Engineer: The target is a DUF3558 domain-containing protein from Lentzea.

Target sequence: MAFATVVSGCSAEVAGQANAPAESGLDLSKFADDPCRLFTGEELNSQDEFNTPKLKDTSQGPACFWDPKAMTRPAYLITFSTKETFEELKKKARKGETFRETMVAGHPAFVSNIGDGQGTCDTTISASGGDAVEVRITTNFRAEPEYPIACDLSEKLAGRVVEKLKA

Starting minibinder sequence: MSDGTIRVRVRVTINEDRALVEVDATTPDGEEYVHHVEPRPGDTVTVELPEEVFGQDRVVEVDVPAVGDVRETTDFTIPLN

Co-folded model of the target and the binder:
């Protein structure tokens, strides 16, 4: 059986697999244009109460707003950006005072704010097809512990968004 | 209340086609409320200061410049009563 061992390395010139596999792009279609389905208010922060989440149309795409009943607590806004691409959003965001590139659970992302990121900040995650998900946290009282760490909180929530999109 | 005034600082930052308006209001007792909004350059923004903190509905109106690359700060006061 001399021929049984000959093989075959030659046929495995596997083009297209020369690199380690990239993460698949995040698929937003699971939530059907409704980012309000990503979380209940309790899932966002179990120690807070929220008004009914509001689905909004924005210039970037559909968004959900979780407004806390207690005005000292953070509000959350998550946007499925289907009308501007991740790269377009990044190009604009680089001009802001606060900007850094990062990875969120293996997906390209950036943290940004036009200003200093105190009290409000976004983390934006690359999605399939050049789309993006923007995750914004806003808090309105300087004395609250979340105020100076809004950027870190938005990045942490972005990781939870990725978990929900992959689940 | 000693002075009985609300101190307000409005900061406007415009970077090409994006704007940020911050309205920072402080009670005589030192409680600070900061509202952030991202309007379009050239908009007029109306910010309601919450009655729960400031004793009645109070409104700050901000005209956002239409030109790019703006960083402006305006300070003023509102009587508490």
């Amino acid at each position: 059986m001399a021929f049984a061992t000959v093989v075959s390395g030659c046929s495995a010139e596997v083009a297209g697999q020369a690199n380690a596999p990239a993460e698949s792009g995040l698929d937003l279609s699971k939530f059907a244009d409704d980012p309000c389905r990503l979380f209940t208010g309790e899932e966002l922060n179990s120690q807070d109460e929220f008004n009914t989440p509001k689905l909004k149309d924005t210039s970037q795409g559909p968004a959900c707003f979780w407004d806390p009943k207690a005005m000292t607590r953070p509000a959350y806004l998550i946007t499925f950006s289907t009308k501007e691409t991740f790269e377009e959003l990044k190009k604009k965001a680089r001009k802001g005072e606060t900007f850094r590139e990062t990875m969120v659970a293996g997906h390209p992302a950036f943290v940004s704010n036009i200003g200093d990121g105190q009290g409000t900040c976004d983390t934006t995650i690359s999605a399939s097809g050049g789309d993006a998900v923007e995750v914004r946290i806003t808090t309105n009282f300087r004395a609250e512990p979340e105020y100076p760490i809004a950027c870190d909180l938005s990045e942490k929530l972005a990781g939870r968004v990725v978990e929900k999109l992959k689940a | 209340m000693s002075d009985g005034t609300i101190r307000v600082r409005v900061r406007v930052t415009i970077n090409e086609d994006r704007a940020l308006v911050e309205v920072d209001a402080t009670t005589p007792d030192g409680e600070e409320y900061v509202h952030h909004v991202e309007p379009r350059p050239g908009d007029t923004v109306t910010v309601e200061l919450p009655e729960e903190v400031f004793g009645q509905d109070r409104v700050v109106e901000v005209d956002v410049p239409a030109v790019g690359d703006v960083r402006e700060t305006t300070d003023f006061t509102i009587p508490l009563n």

Analyst: Every structure and every effect on binding described here is a computational prediction, not a measurement.

Engineer: What does E38->Q do, in one of the binder's loops?

Analyst: It leaves predicted stability about unchanged, so the starting design remains the template, the best so far. E38 lies against target I114 and forms a salt bridge with target R136. Q38 instead rests against R136 and hydrogen-bonds to it, while binder H36 gains a hydrogen bond to target Y147. A neutral polar partner seems to serve this arginine about as well as a charged one.

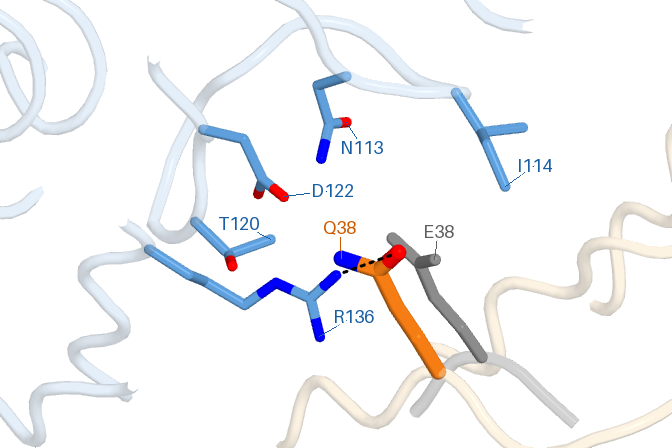
E38->Q near target I114 and R136, with the old side chain gray, the new one orange and target residues blue. Throughout, dashed lines are the polar contacts of just the one model drawn; the text counts only contacts that most of the models share.

Engineer: And E16->D, in another binder loop?

Analyst: That is predicted to stabilize the complex, and D16 enters the template. Both glutamate and aspartate form a salt bridge with K95, on a target helix, so the contacts alone don't explain the gain. Aspartate is one methylene shorter and may make the same pairing with less flexibility to give up.

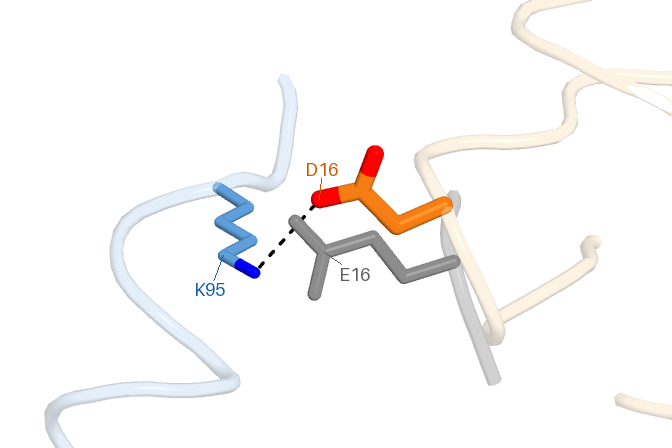
E16->D shown with target K95.

Engineer: How does D24->W fare, on the binder's second strand?

Analyst: It brings a large predicted loss and is dropped. D24 forms a salt bridge with R142, in a target loop, whereas tryptophan only grazes R142 and target Y147. Binder R18 also loses its contact with target I114. The likely problem is that a charge pair is surrendered for a bulky ring that finds little surface to rest on.

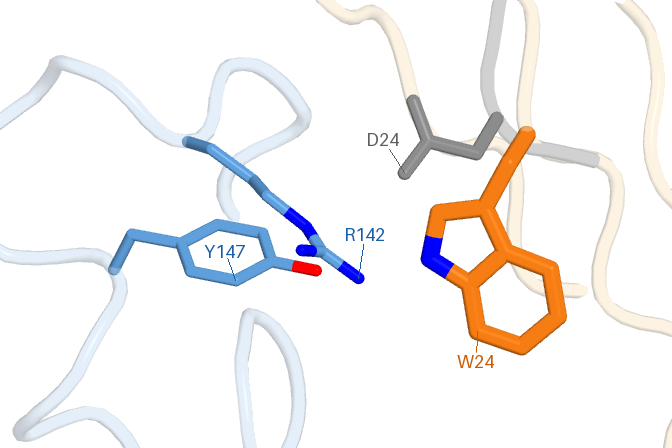
D24->W shown with target R142 and Y147.

Engineer: What about D16->N in the binder?

Analyst: The edit is predicted to destabilize the complex, so D16 stays. Asparagine is nearly the same shape as aspartate but uncharged, and the salt bridge with target K95 gives way to faint contact with K95 and target K92. Binder E32 also loses a backbone hydrogen bond with target R142. The loss may reflect the amide's failure to engage K95 in any substantial way.

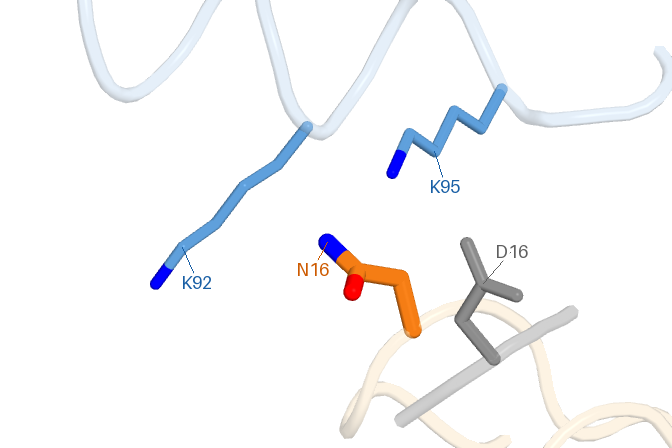
D16->N shown with target K92 and K95.

Engineer: And D16->S at the same position?

Analyst: The prediction shows neither a clear gain nor a clear loss, and the template keeps D16. Serine replaces the salt bridge with a hydrogen bond to target K95, so a negative charge is apparently not essential. Taken together, the variants here suggest that what counts is a short side chain making a direct polar contact with the lysine, as aspartate and serine do.

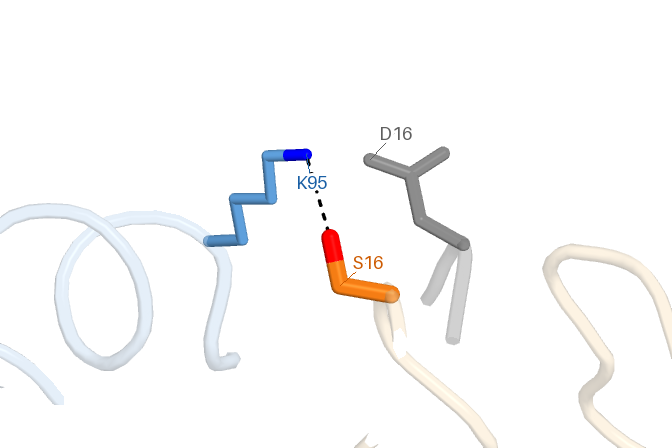
D16->S shown with target K95.

Engineer: What happens with T13->I, on the binder's first strand?

Analyst: A predicted gain, and I13 joins D16 in the template. In the outgoing template, threonine only brushes I114, in a target loop, while isoleucine sits against it. Both residues branch at the beta carbon, which suits a strand, but isoleucine is larger and has no hydroxyl. The better hydrophobic contact probably outweighs the hydrogen bond that binder H36 loses to the backbone of target Q118.

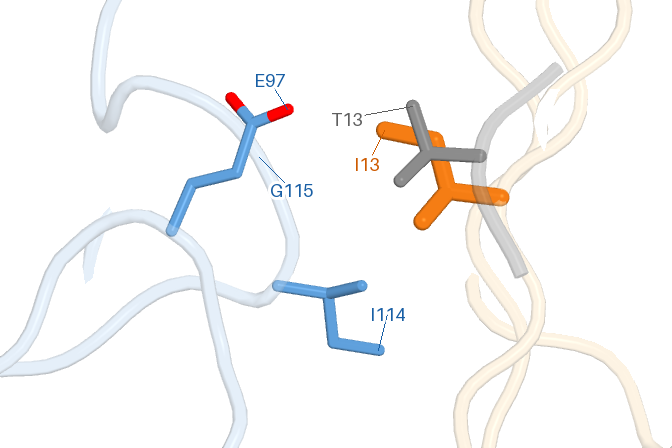
T13->I shown with target E97, I114 and G115.

Engineer: Does E52->Q, in a binder loop, change anything?

Analyst: Predicted stability holds about level, and E52 is retained. Glutamate and glutamine both lie against M71, in a target loop. They have similar lengths and the same two methylene groups, so this contact probably relies on the body of the side chain and has little need of its negative charge.

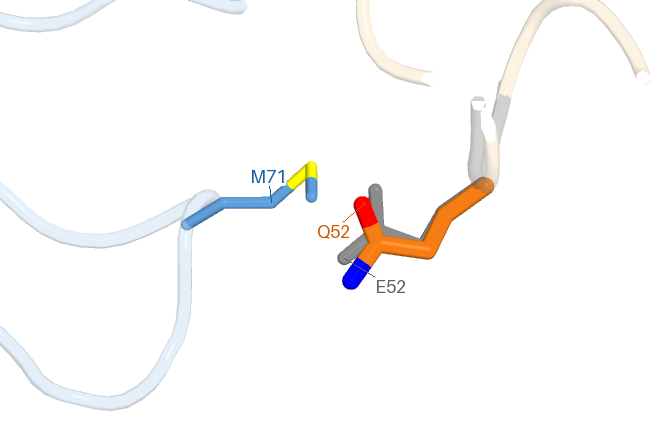
E52->Q shown with target M71.

Engineer: And nearby in the binder, P50->L?

Analyst: This one is predicted to destabilize the complex severely, so the proline stays. Both residues contact target M71, but the interface shifts elsewhere. Binder R18 comes away from target K92 and I114, and binder V34 loses a backbone hydrogen bond to target N140. New contacts, including binder H36 with N140 and binder V53 with M71, don't appear to compensate. Proline restricts the backbone, so it may hold this loop in a shape that seats the rest of the binder well.

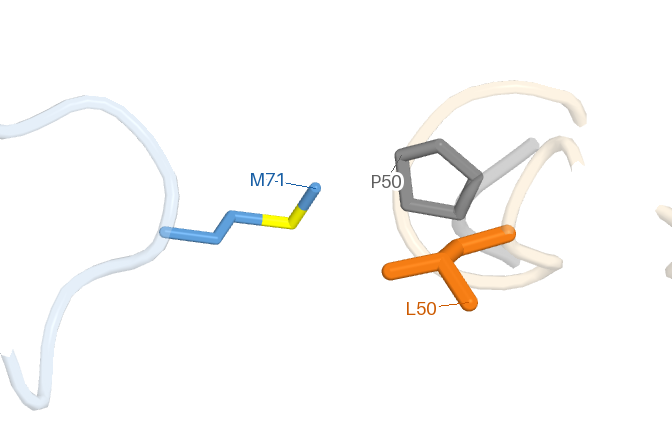
P50->L shown with target M71.

Engineer: What comes of the binder loop edit D17->S?

Analyst: The result is a predicted loss, and the template keeps D17. Serine actually makes fuller contact with target K92 than aspartate, which only skims it in this template. However, binder R18 leaves K92 and ends up near the like-charged target R136, and binder E38 loses contact with target I114. Aspartate may help by offering a negative charge near the lysine, or by keeping its neighbor R18 in position.

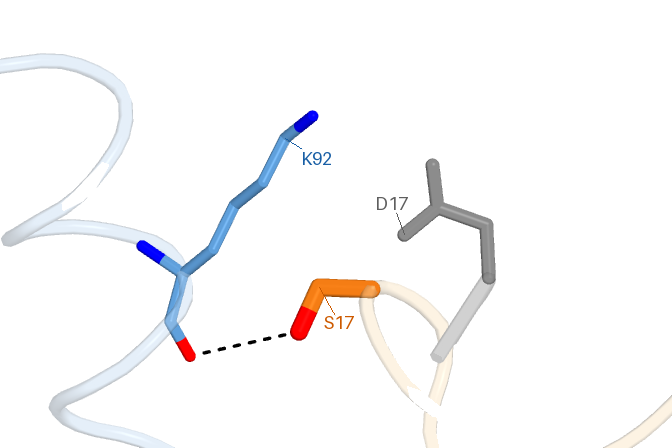
D17->S shown with target K92.

Engineer: How about N15->D, on the binder's first strand?

Analyst: It comes out roughly neutral in the prediction and isn't carried forward. N15 hydrogen-bonds to the backbone of target K95, while aspartate has only glancing contact with target K95, G96 and I114. That hydrogen bond therefore seems to be worth little, and the added negative charge forms no salt bridge despite the nearby lysine.

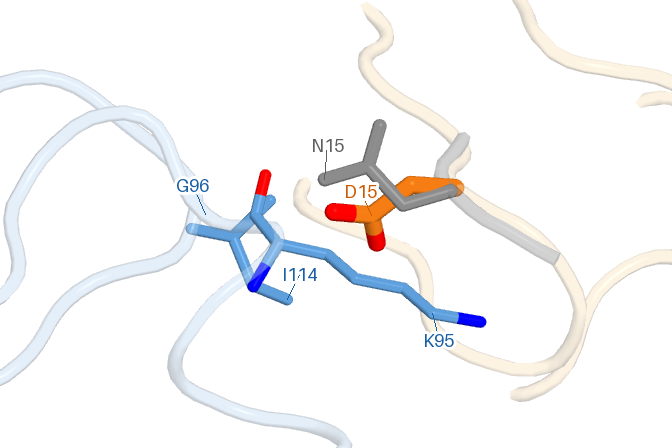
N15->D shown with target K95, G96 and I114.

Engineer: What does Y33->F do, on the binder's third strand?

Analyst: It gives a large predicted loss, so Y33 remains. Either ring lies against N140 and F141 in a target loop, and the only chemical difference is the hydroxyl. Yet with phenylalanine, binder V34 loses a backbone hydrogen bond to N140. Binder R18 also leaves target K92 and sits near the positive target R136, and binder E38 parts from target I114. The hydroxyl may help set the strand's position, though the ring's own contacts don't show how.

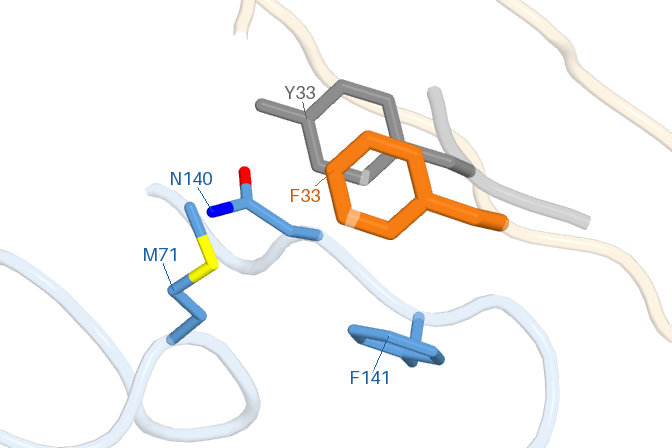
Y33->F shown with target M71, N140 and F141.

Engineer: And reversing a binder charge with E52->R?

Analyst: Arginine is predicted to destabilize the complex, and E52 stays. The contact with target M71 persists, so it doesn't account for the loss. Since neutral glutamine is tolerated here, losing the negative charge is unlikely to be the cause. Arginine's positive charge or greater length is a more plausible one.

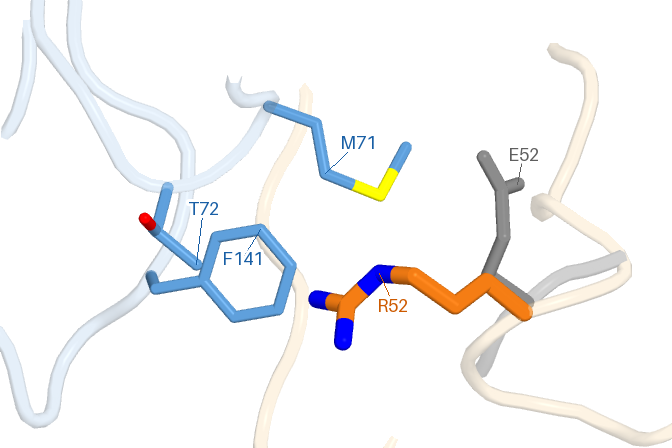
E52->R shown with target M71, T72 and F141.

Engineer: Back at binder position 15, what about N15->V?

Analyst: Valine is predicted to stabilize the complex, so the template now carries I13, V15 and D16. The hydrogen bond from asparagine to the backbone of target K95 is replaced by valine resting against that residue. Lysine has a long hydrocarbon stem that can accept a nonpolar neighbor, and valine favors strands. Either property could explain why it does better than both asparagine and aspartate.

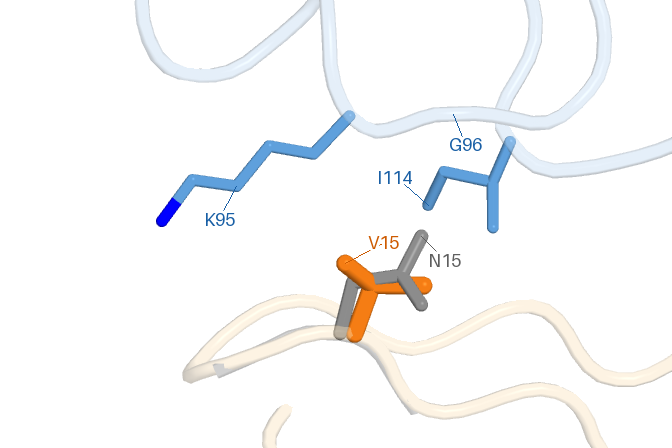
N15->V shown with target K95, G96 and I114.

Engineer: How does H35->Y turn out, on the binder's third strand?

Analyst: There is no appreciable predicted change, and the template keeps H35. Histidine and tyrosine each make only marginal contact with target N140. The position seems to lie at the fringe of the interface, where a larger ring finds nothing more to engage.

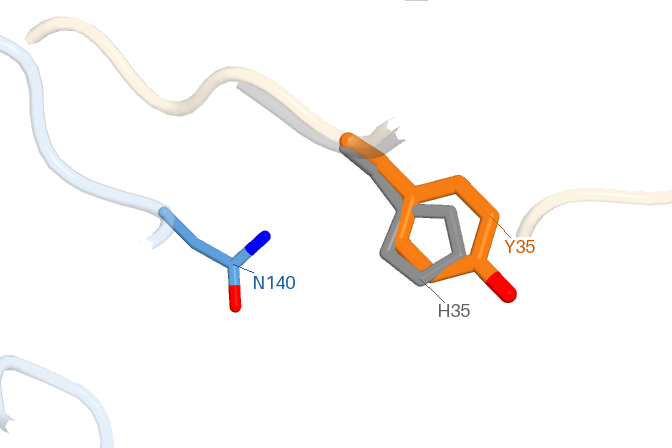
H35->Y shown with target N140.

Engineer: And L20->Y, on the binder's second strand?

Analyst: The complex is predicted to be about as stable as before, so L20 stays. Leucine contacts target I114, and tyrosine keeps that contact while reaching target G115 too. Binder H36 gains a hydrogen bond to the backbone of target T139 and a contact with target Y147, and binder R71 settles against target E97. These additions bring no clear benefit, perhaps because leucine already covers the useful hydrophobic surface.

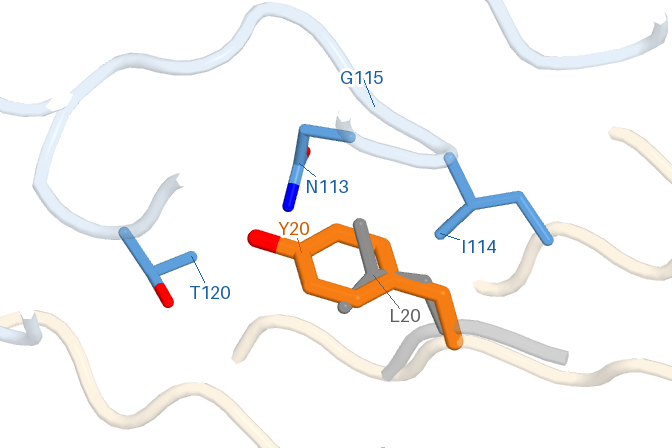
L20->Y shown with target N113, I114, G115 and T120.

Engineer: What does Y33->F do now that the template has V15?

Analyst: It is again a predicted loss, though a more moderate one, and Y33 is kept. The ring still meets target N140 and F141, and binder V34 again loses a backbone hydrogen bond to N140. Binder R18 loses its hydrogen bond to the backbone of target K92, and binder V53 shifts from F141 to target M71. The same V34 bond disappears in both templates, which supports an indirect role for the hydroxyl in positioning this strand.

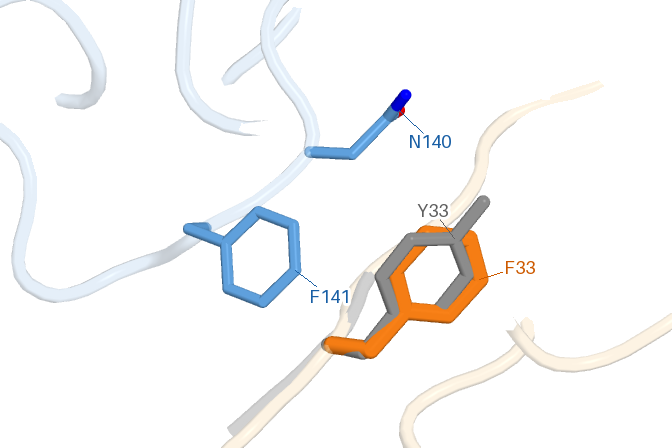
Y33->F shown with target N140 and F141.

Engineer: Which design is best overall?

Analyst: The one combining T13->I, N15->V and E16->D. It shows a large predicted gain over the starting design, and its interface is modelled with confidence.

Final sequence: MSDGTIRVRVRVIIVDDRALVEVDATTPDGEEYVHHVEPRPGDTVTVELPEEVFGQDRVVEVDVPAVGDVRETTDFTIPLN

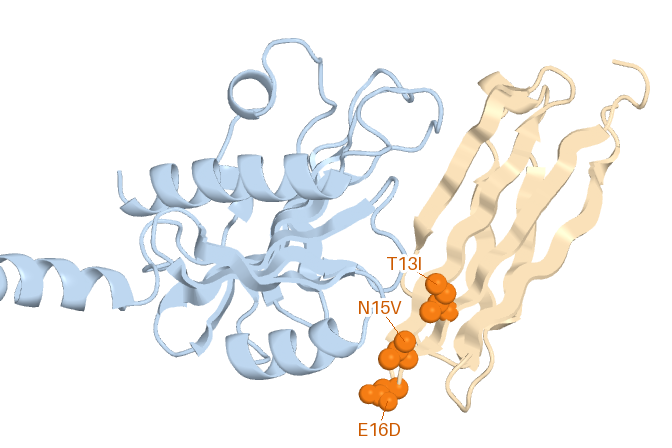
The final complex, with the target pale blue, the binder pale orange and the side chains that differ from the start as orange spheres.

Engineer: So what does this target want from a binder?

Analyst: The predictions favor hydrophobic contact around target I114 and K95, supplied by branched side chains at binder positions 13 and 15, with leucine sufficient at 20. They also favor acidic partners for the target's positive residues: binder D16 for K95, D17 for K92, and D24 and E32 for R142. Serine can stand in at binder position 16, and glutamine can replace binder E38 opposite target R136.

The binder's third strand holds the target loop from N140 to R142 through backbone hydrogen bonds from E32 and V34, with Y33 against N140 and F141. The predictions favor keeping that tyrosine's hydroxyl, along with binder P50 beside target M71. They argue most strongly against tryptophan at binder position 24, leucine at 50 and phenylalanine at 33, and also against asparagine at 16, serine at 17 and arginine at 52.